# Mutating a nanobody against a DUF1877 domain-containing protein from Gordonia

Target sequence: MGIRYYAYPVPGDRIDDAHRDPGLFLGADPLGDAWGLVPVSVETENGETVASDCVFALDAKPRPTMLYLDKAFRVFQDIFSGRDDDSGPRESYTLVEGMPSVSYGQDYSFTPWVRVLDTTDTAAIARDLMLVPLVADDHPALARGITWKAEDINNFLRTAAQFMSDRAAAGDGVVYTIR

Starting nanobody, numbered sequentially along the chain: QVQLVESGGGSVQAGGSLRLSCAASGNTNFLNVFGWFRQAPGKEREGVAALRTGIGWTYYADSVKGRFTVSLDNAKNTVYLQMNSLKPEDTALYYCAANSSMLFRRLLREDFYDYWGQGTQVTVSA

Modelled complex:
Amino acid sequence: MGIRYYAYPVPGDRIDDAHRDPGLFLGADPLGDAWGLVPVSVETENGETVASDCVFALDAKPRPTMLYLDKAFRVFQDIFSGRDDDSGPRESYTLVEGMPSVSYGQDYSFTPWVRVLDTTDTAAIARDLMLVPLVADDHPALARGITWKAEDINNFLRTAAQFMSDRAAAGDGVVYTIR
Amino acid sequence: QVQLVESGGGSVQAGGSLRLSCAASGNTNFLNVFGWFRQAPGKEREGVAALRTGIGWTYYADSVKGRFTVSLDNAKNTVYLQMNSLKPEDTALYYCAANSSMLFRRLLREDFYDYWGQGTQVTVSA
Repeated sequence: MGIRYYAYPVPGDRIDDAHRDPGLFLGADPLGDAWGLVPVSVETENGETVASDCVFALDAKPRPTMLYLDKAFRVFQDIFSGRDDDSGPRESYTLVEGMPSVSYGQDYSFTPWVRVLDTTDTAAIARDLMLVPLVADDHPALARGITWKAEDINNFLRTAAQFMSDRAAAGDGVVYTIR
Repeated sequence: QVQLVESGGGSVQAGGSLRLSCAASGNTNFLNVFGWFRQAPGKEREGVAALRTGIGWTYYADSVKGRFTVSLDNAKNTVYLQMNSLKPEDTALYYCAANSSMLFRRLLREDFYDYWGQGTQVTVSA
């Protein structure tokens, strides 16, 4: 399974709580939240009813407010870095920063990336996302790593822009994880 | 509480070099951006250089590009400003500043920063 991107709201008056324990605001099962998965209850051989960890009902619950970028966060790291025009990173890079690829010459242990964005950073990123142009079919970033269709990247971009705009309007921060 | 203390200022002739240091102490775990500012007599304080942690992004005022270099020693919680090819117009009181923001833009704006040192004097004679 590849690593994926998940983000959740943090109420503006609880940013300090999120810094101390980001897990308070992350879903217990971010992939399940993103796909609307609910464990199906099964009966054991002894007649007990338990939640399955292997059988899931899709779209069985309302999804919580969250942003899911799948593996496409890598494309956004590329696009937002400013590498194609040497402009340097745009503000939206902070939304997707983290989880470097295999490090050059370093001994690297996998650890989930977690970051809390305060209300000021969230508002600035929201404004910047509204200025990001849609990705053309021939954009170099679509082919430099995992190949993506521009249509799919643009759907993720619209979703991210809407999520961040909603968070900024609510006076929220954001916690995200890459895992 | 965060405290920033600058050192390394002094007098030097034009063409010389100085290295300023800014030691950060206290609750510094959330400081993500460091900036250097300067104020010449009778002028407003202006941004000189900044460093954003993580990818180590640096930004410089046009007047100092190619001459000044900002760097960070994470182990010592100390930010440096290496100043080369100094000119008389670099004469100023130099301040270190810091903020918890993770943004990449507006790093040379004074109102972006929450924490400030008291300054160290740099004097460059002709």

All structures and binding effects described here came from computational prediction, not from experiments at the bench.

## Arg52Pro and Ser100Gly

The first candidate paired Arg52Pro with Ser100Gly and was a much poorer predicted binder than the starting design, which served as the initial template. It could not be placed reliably on the target.

In the template, CDR2's Arg52 hydrogen-bonded to target Thr94 and formed a salt bridge with Glu97, despite lying near the target's positive Arg115. CDR3's Ser100 only grazed target Asp118. Proline cannot reproduce arginine's interactions, making it the likelier culprit, though glycine may also have loosened CDR3.

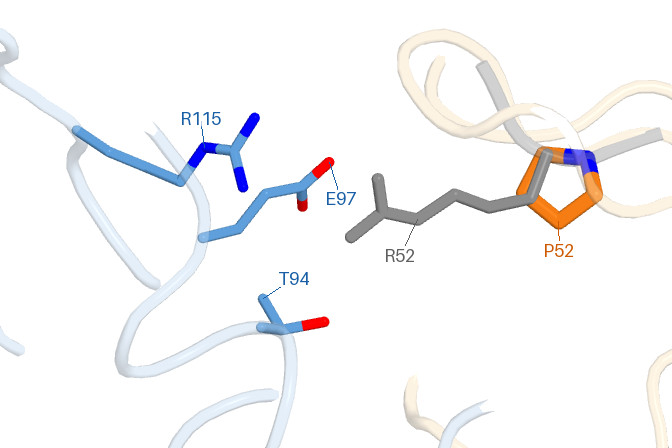
Arg52Pro, overlaid on the template's pose near target Thr94, Glu97 and Arg115, with the old side chain gray, the new one orange and target residues blue. Dashes in these pictures mark polar contacts in a single prediction; the text follows the consensus of the predictions, so the two can differ.

## Phe104Gln and Arg105Ser

Combining Phe104Gln and Arg105Ser in CDR3 made predicted binding far weaker, with no trustworthy pose.

Phe104 had rested against target Pro89 and Tyr93, while Arg105 hydrogen-bonded to the backbone of Pro89. Both made main-chain hydrogen bonds to target Glu91. Glutamine lacks the aromatic face and serine lacks the reach, so either could have undermined this patch.

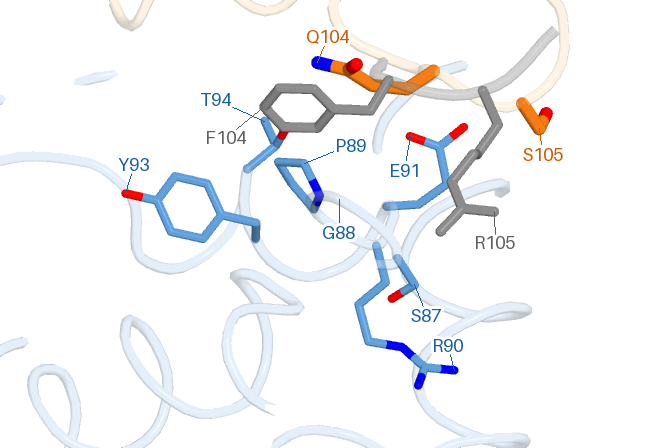
Phe104Gln and Arg105Ser, overlaid on the template's pose beside target residues Ser87 to Glu91, Tyr93 and Thr94.

## Arg109Glu

With Arg109Glu, predicted binding was stronger, and this candidate became the template.

Neither residue at this CDR3 position made lasting contact with the target, so contacts do not explain the gain. The charge reversal may have affected the loop's shape, since the nanobody's Arg105 and Arg106 lie close by in sequence.

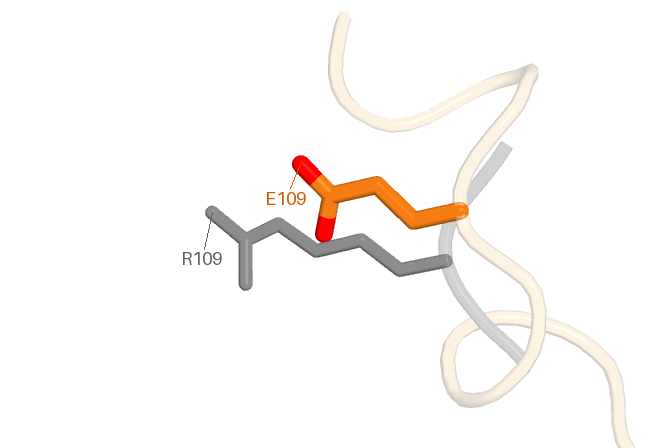
Arg109Glu, with no target residue close enough to draw.

## Arg105Gln

The Arg105Gln candidate was a much poorer predicted binder than the new template.

Glutamine kept the main-chain hydrogen bond to target Glu91 and still lay against that residue, which the nanobody's Phe104 now touched too. However, arginine's hydrogen bonds to the backbone of target Gly88 and Pro89 disappeared. A shorter, neutral side chain apparently could not engage this loop, whose carbonyl oxygens would suit a long, positive donor.

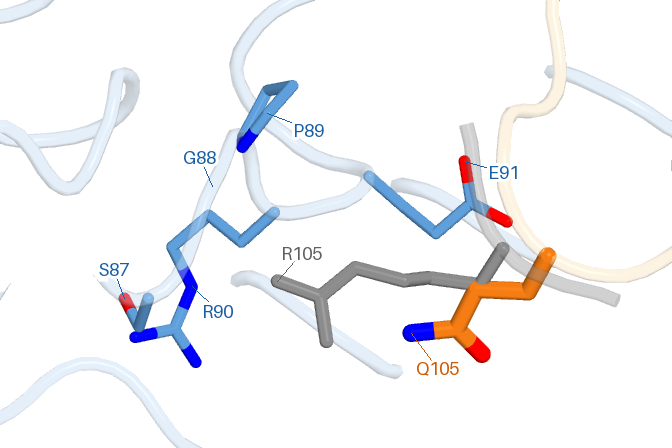
Arg105Gln beside the target stretch from Ser87 to Glu91.

## Gly54Pro

Predicted binding became much weaker with Gly54Pro in CDR2.

Glycine had only skimmed target Glu97. Proline gained contact with target Trp113, but the nanobody's Arg52 lost its hydrogen bond to Thr94 and moved away from Arg115. Proline's restricted backbone probably reshaped CDR2, and neither the new contact nor the distance from a like charge compensated.

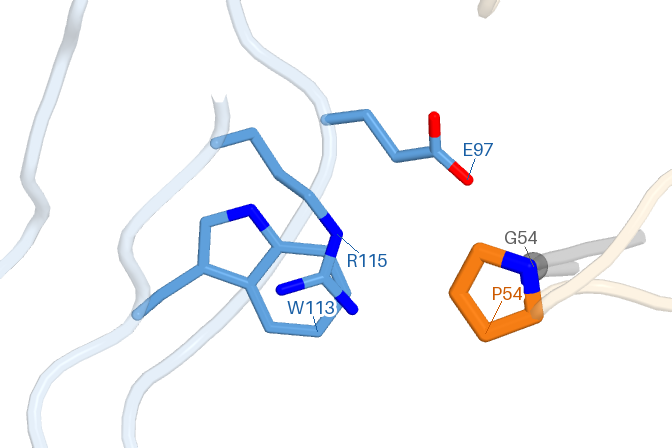
Gly54Pro with target Glu97, Trp113 and Arg115.

## Arg52Val and Arg105His

Arg52Val together with Arg105His gave a far poorer predicted binder whose position on the target was uncertain.

Valine cannot supply Arg52's polar links to target Thr94 and Glu97. Histidine, shorter than arginine and usually neutral, seems ill suited to reaching the backbone of target Gly88 and Pro89. Their separate effects could not be distinguished.

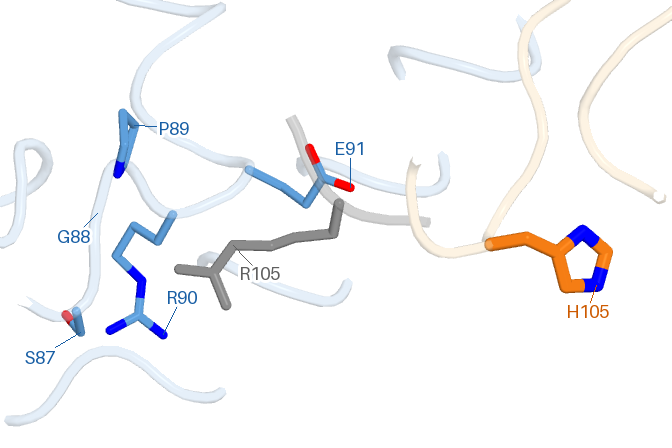
Arg105His, overlaid on the template's pose near target Ser87 to Glu91.

## Met102Leu and Arg105Lys

The candidate carrying Met102Leu and Arg105Lys was a better predicted binder, and both mutations entered the template.

In CDR3, Leu102 preserved methionine's main-chain hydrogen bonds to target Thr94 and Asp121. Its side chain stayed against Arg115 and exchanged contact with Leu117 for contact with Thr94. Lys105 retained the interactions with target Glu91 and hydrogen-bonded to the backbone of Ser87 and Pro89, where arginine had reached Gly88 and Pro89.

Both mutations conserved the original chemistry, one hydrophobic and one long and positive, which plausibly allowed a better fit. Neither was tested alone, so the gain belongs to the pair.

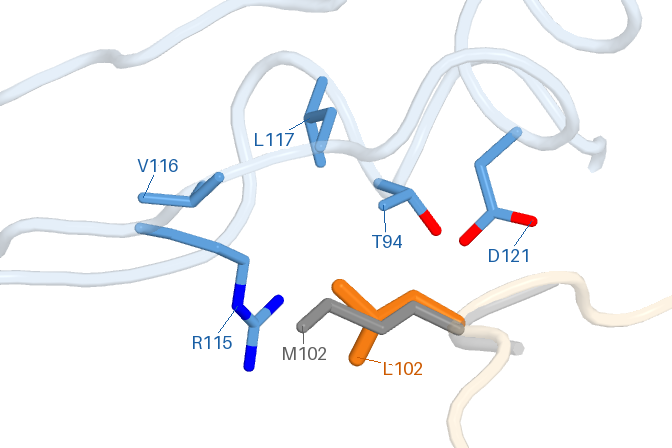
Met102Leu among target Thr94, Arg115, Val116, Leu117 and Asp121.

## Ile55Arg

Ile55Arg weakened predicted binding.

In CDR2, isoleucine had nestled against target Tyr93, whereas arginine scarcely reached it. The nanobody's Trp57 picked up contact with Tyr93 but lost Gly88. A compact hydrophobic group appeared to cover the tyrosine ring better than a flexible, charged one.

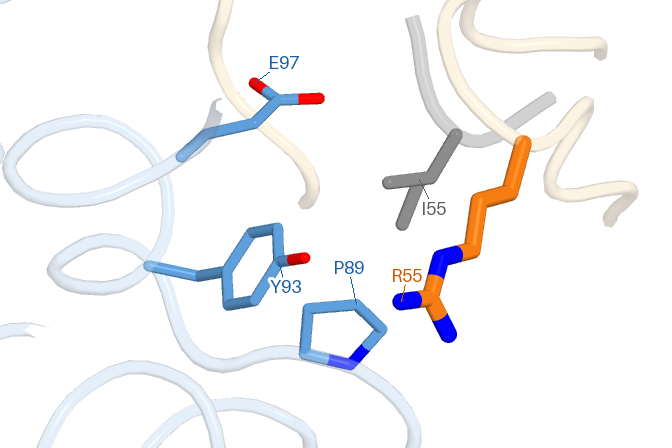
Ile55Arg near target Pro89, Tyr93 and Glu97.

## Trp57Arg

Trp57Arg, also in CDR2, produced a much poorer predicted binder.

Tryptophan had covered target Gly88 and Pro89, and arginine kept only Pro89. CDR3's contacts shifted too: Ser101 switched its hydrogen bond from target Asp121 to Asp118, Leu103 left Asp121 and Ala124 for Thr120, and Phe104 gained Glu91. The broad ring may therefore have helped position the whole nanobody.

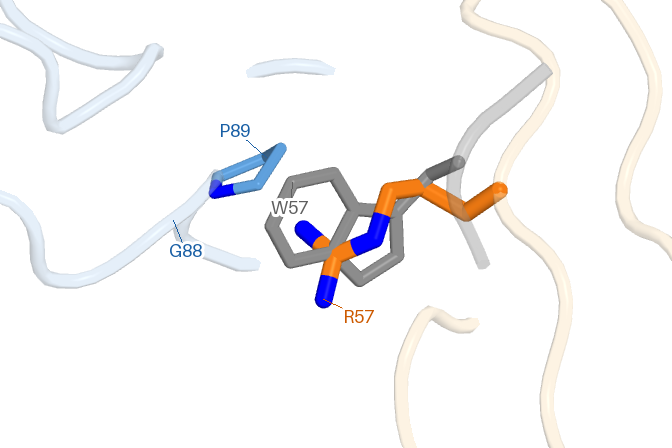
Trp57Arg beside target Gly88 and Pro89.

## Tyr59Pro

Predicted binding grew stronger with Tyr59Pro, which was carried forward in the template.

This CDR2 position had no persistent target contact before or after. Its neighbors gained some, however, with Ile55 now reaching target Pro89 and Trp57 reaching Ser87. Proline may have adjusted the backbone so that these side chains sat more closely over the target loop.

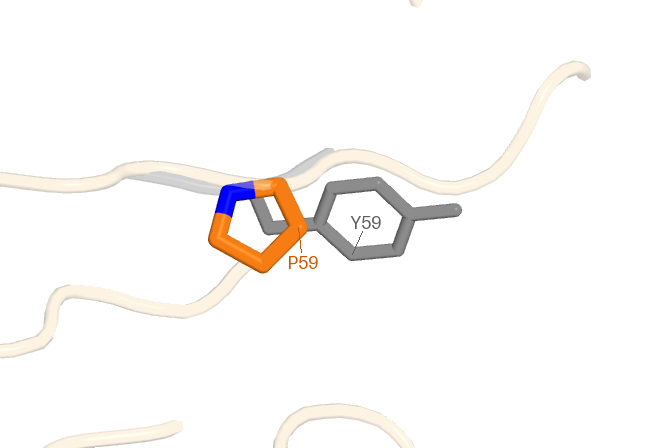
Tyr59Pro, with no target residue near enough to show.

## Ile55Leu and Arg106Tyr

Pairing Ile55Leu with Arg106Tyr left predicted binding much weaker.

Leucine touched target Pro89 and Tyr93 just as isoleucine had, and CDR3 position 106 made no consistent contact either way. Elsewhere, Leu102 lost its main-chain hydrogen bond to target Thr94, and Phe104 left Tyr93 while gaining Arg90 and Glu91. Either mutation could have unsettled CDR3 indirectly.

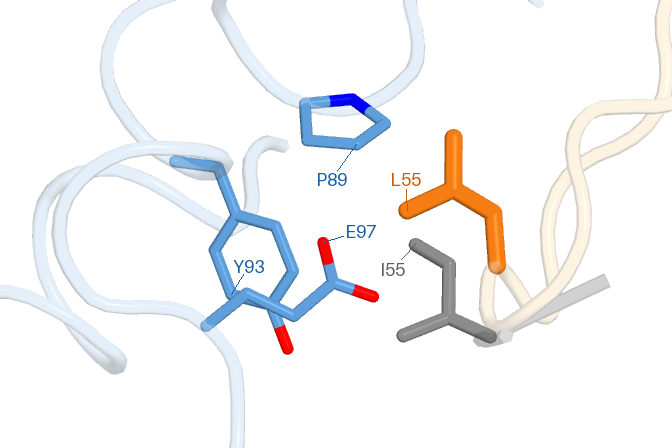
Ile55Leu with target Pro89, Tyr93 and Glu97.

## Thr53Ile and Leu102Ile

The Thr53Ile and Leu102Ile candidate was a far poorer predicted binder.

Position 53 in CDR2 only brushed target Glu97 with either side chain. Ile102 kept its interactions with target Thr94 and Arg115 and added Leu117, but lost the main-chain hydrogen bond to Asp121. Isoleucine branches closer to the backbone than leucine or methionine, which may have disturbed that bond, although Thr53Ile could also have contributed.

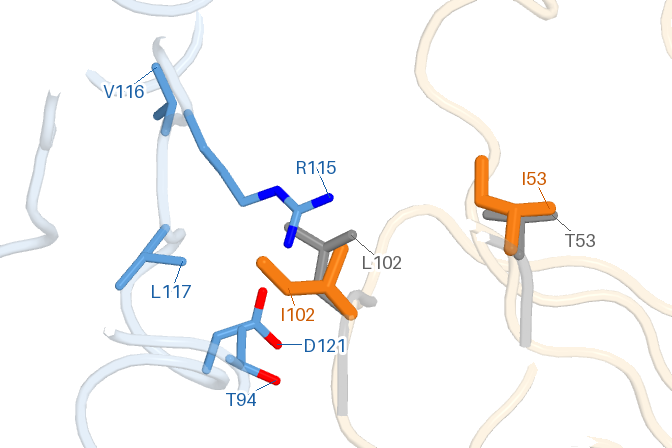
Leu102Ile and Thr53Ile, shown with target Thr94, Arg115, Val116, Leu117 and Asp121.

## Asp114Lys

Asp114Lys left predicted binding essentially unchanged, and the template kept its aspartate.

Neither side chain at this CDR3 position engaged the target in a sustained way, which probably explains why the charge reversal was tolerated.

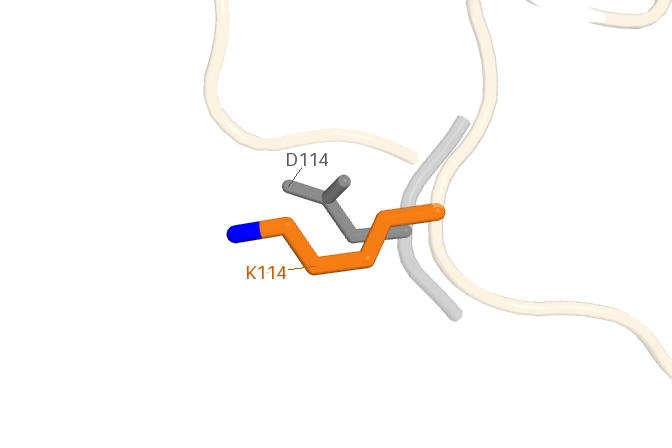
Asp114Lys, with no target residue within drawing range.

## Arg52Phe and Ser101Asp

Predicted binding was far weaker for Arg52Phe plus Ser101Asp, and no dependable pose emerged.

Phenylalanine cannot form Arg52's hydrogen bond to target Thr94 or its salt bridge with Glu97. CDR3's Ser101 had hydrogen-bonded to target Asp121, so an aspartate there would bring negative charges together. Either change was a plausible cause.

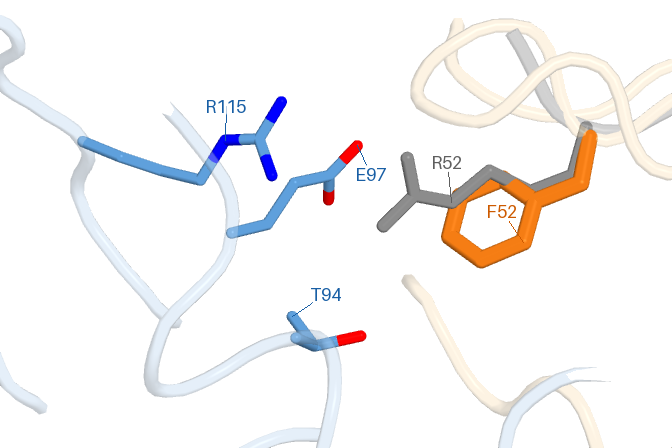
Arg52Phe, overlaid on the template's pose by target Thr94, Glu97 and Arg115.

## Phe30Ile

The Phe30Ile candidate was about as good a predicted binder as the template and was not adopted.

This CDR1 position made no stable target contact with either residue, so exchanging one hydrophobic side chain for another seemingly mattered little.

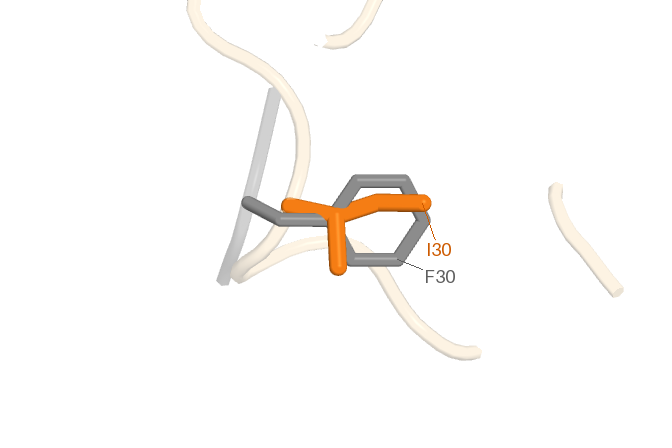
Phe30Ile, with no target residue close enough to appear.

## Phe104Leu

Phe104Leu made the nanobody a much poorer predicted binder.

Phenylalanine had spanned target Pro89, Tyr93 and Thr94. Leucine kept Pro89, Tyr93 and the main-chain hydrogen bond to Glu91, but no longer reached Thr94. A new hydrogen bond from Ile55's main chain to target Glu97 did not offset the change. Hydrophobicity alone seemed insufficient here, suggesting that the ring's size and flat shape mattered.

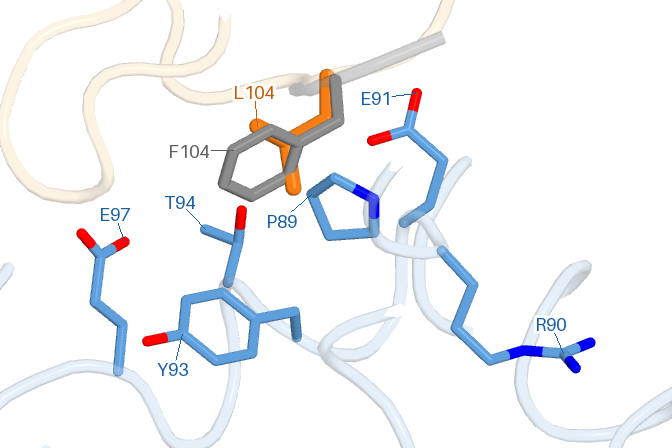
Phe104Leu among target Pro89, Arg90, Glu91, Tyr93, Thr94 and Glu97.

## Arg52Trp

With Arg52Trp, predicted binding was much weaker and the pose became unreliable.

Tryptophan is bulky and uncharged, so it cannot form arginine's salt bridge with target Glu97 and may fit poorly beside Thr94. Because this mutation came alone, it supported the inference that losing Arg52 had also hurt the proline, valine and phenylalanine candidates.

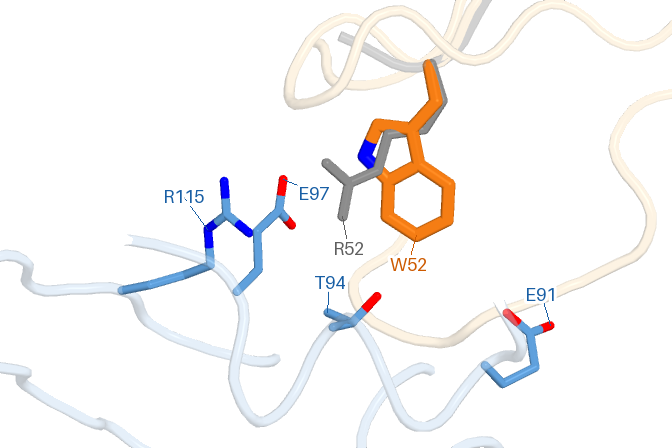
Arg52Trp, overlaid on the template's pose near target Glu91, Thr94, Glu97 and Arg115.

## The resulting design

The best design carried Tyr59Pro, Met102Leu, Arg105Lys and Arg109Glu. Its predicted binding was much stronger than the starting nanobody's, and its interface was modelled with confidence.

Final sequence: QVQLVESGGGSVQAGGSLRLSCAASGNTNFLNVFGWFRQAPGKEREGVAALRTGIGWTPYADSVKGRFTVSLDNAKNTVYLQMNSLKPEDTALYYCAANSSLLFKRLLEEDFYDYWGQGTQVTVSA

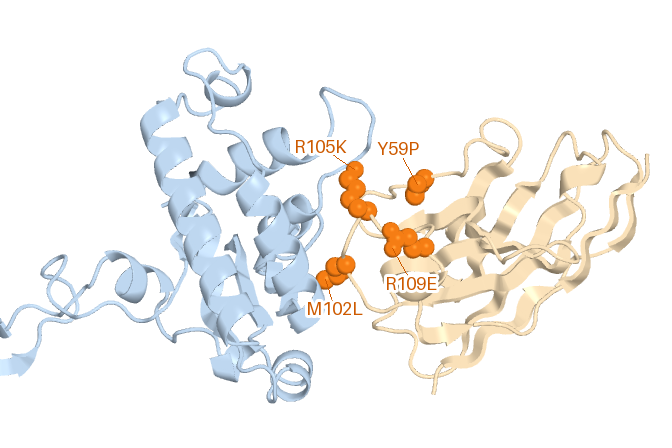
The whole final complex, with the target pale blue, the nanobody pale orange and the mutated side chains as orange spheres.

## What this target wants from a binder

In CDR2, the predictions favored arginine at position 52, bridging target Thr94 and Glu97. They also favored hydrophobic isoleucine at 55, against Pro89 and Tyr93, and a broad tryptophan at 57, over the loop from Ser87 to Pro89.

In CDR3, the preferred arrangement had Ser101 hydrogen-bonding to target Asp121 and Leu103 resting against Glu91, Asp121 and Ala124, though neither was varied alone. Position 102 suited leucine or methionine, with its main chain bonded to both Thr94 and Asp121. Position 104 favored an aromatic phenylalanine across Pro89, Tyr93 and Thr94, and 105 a long, positive lysine or arginine reaching the target loop's backbone. Outside the contact surface, Pro59 and Glu109 each strengthened predicted binding.

The predictions argued against replacing Arg52, putting proline at 54 or arginine at 55 or 57, shrinking Phe104, and using a shorter, neutral residue at 105.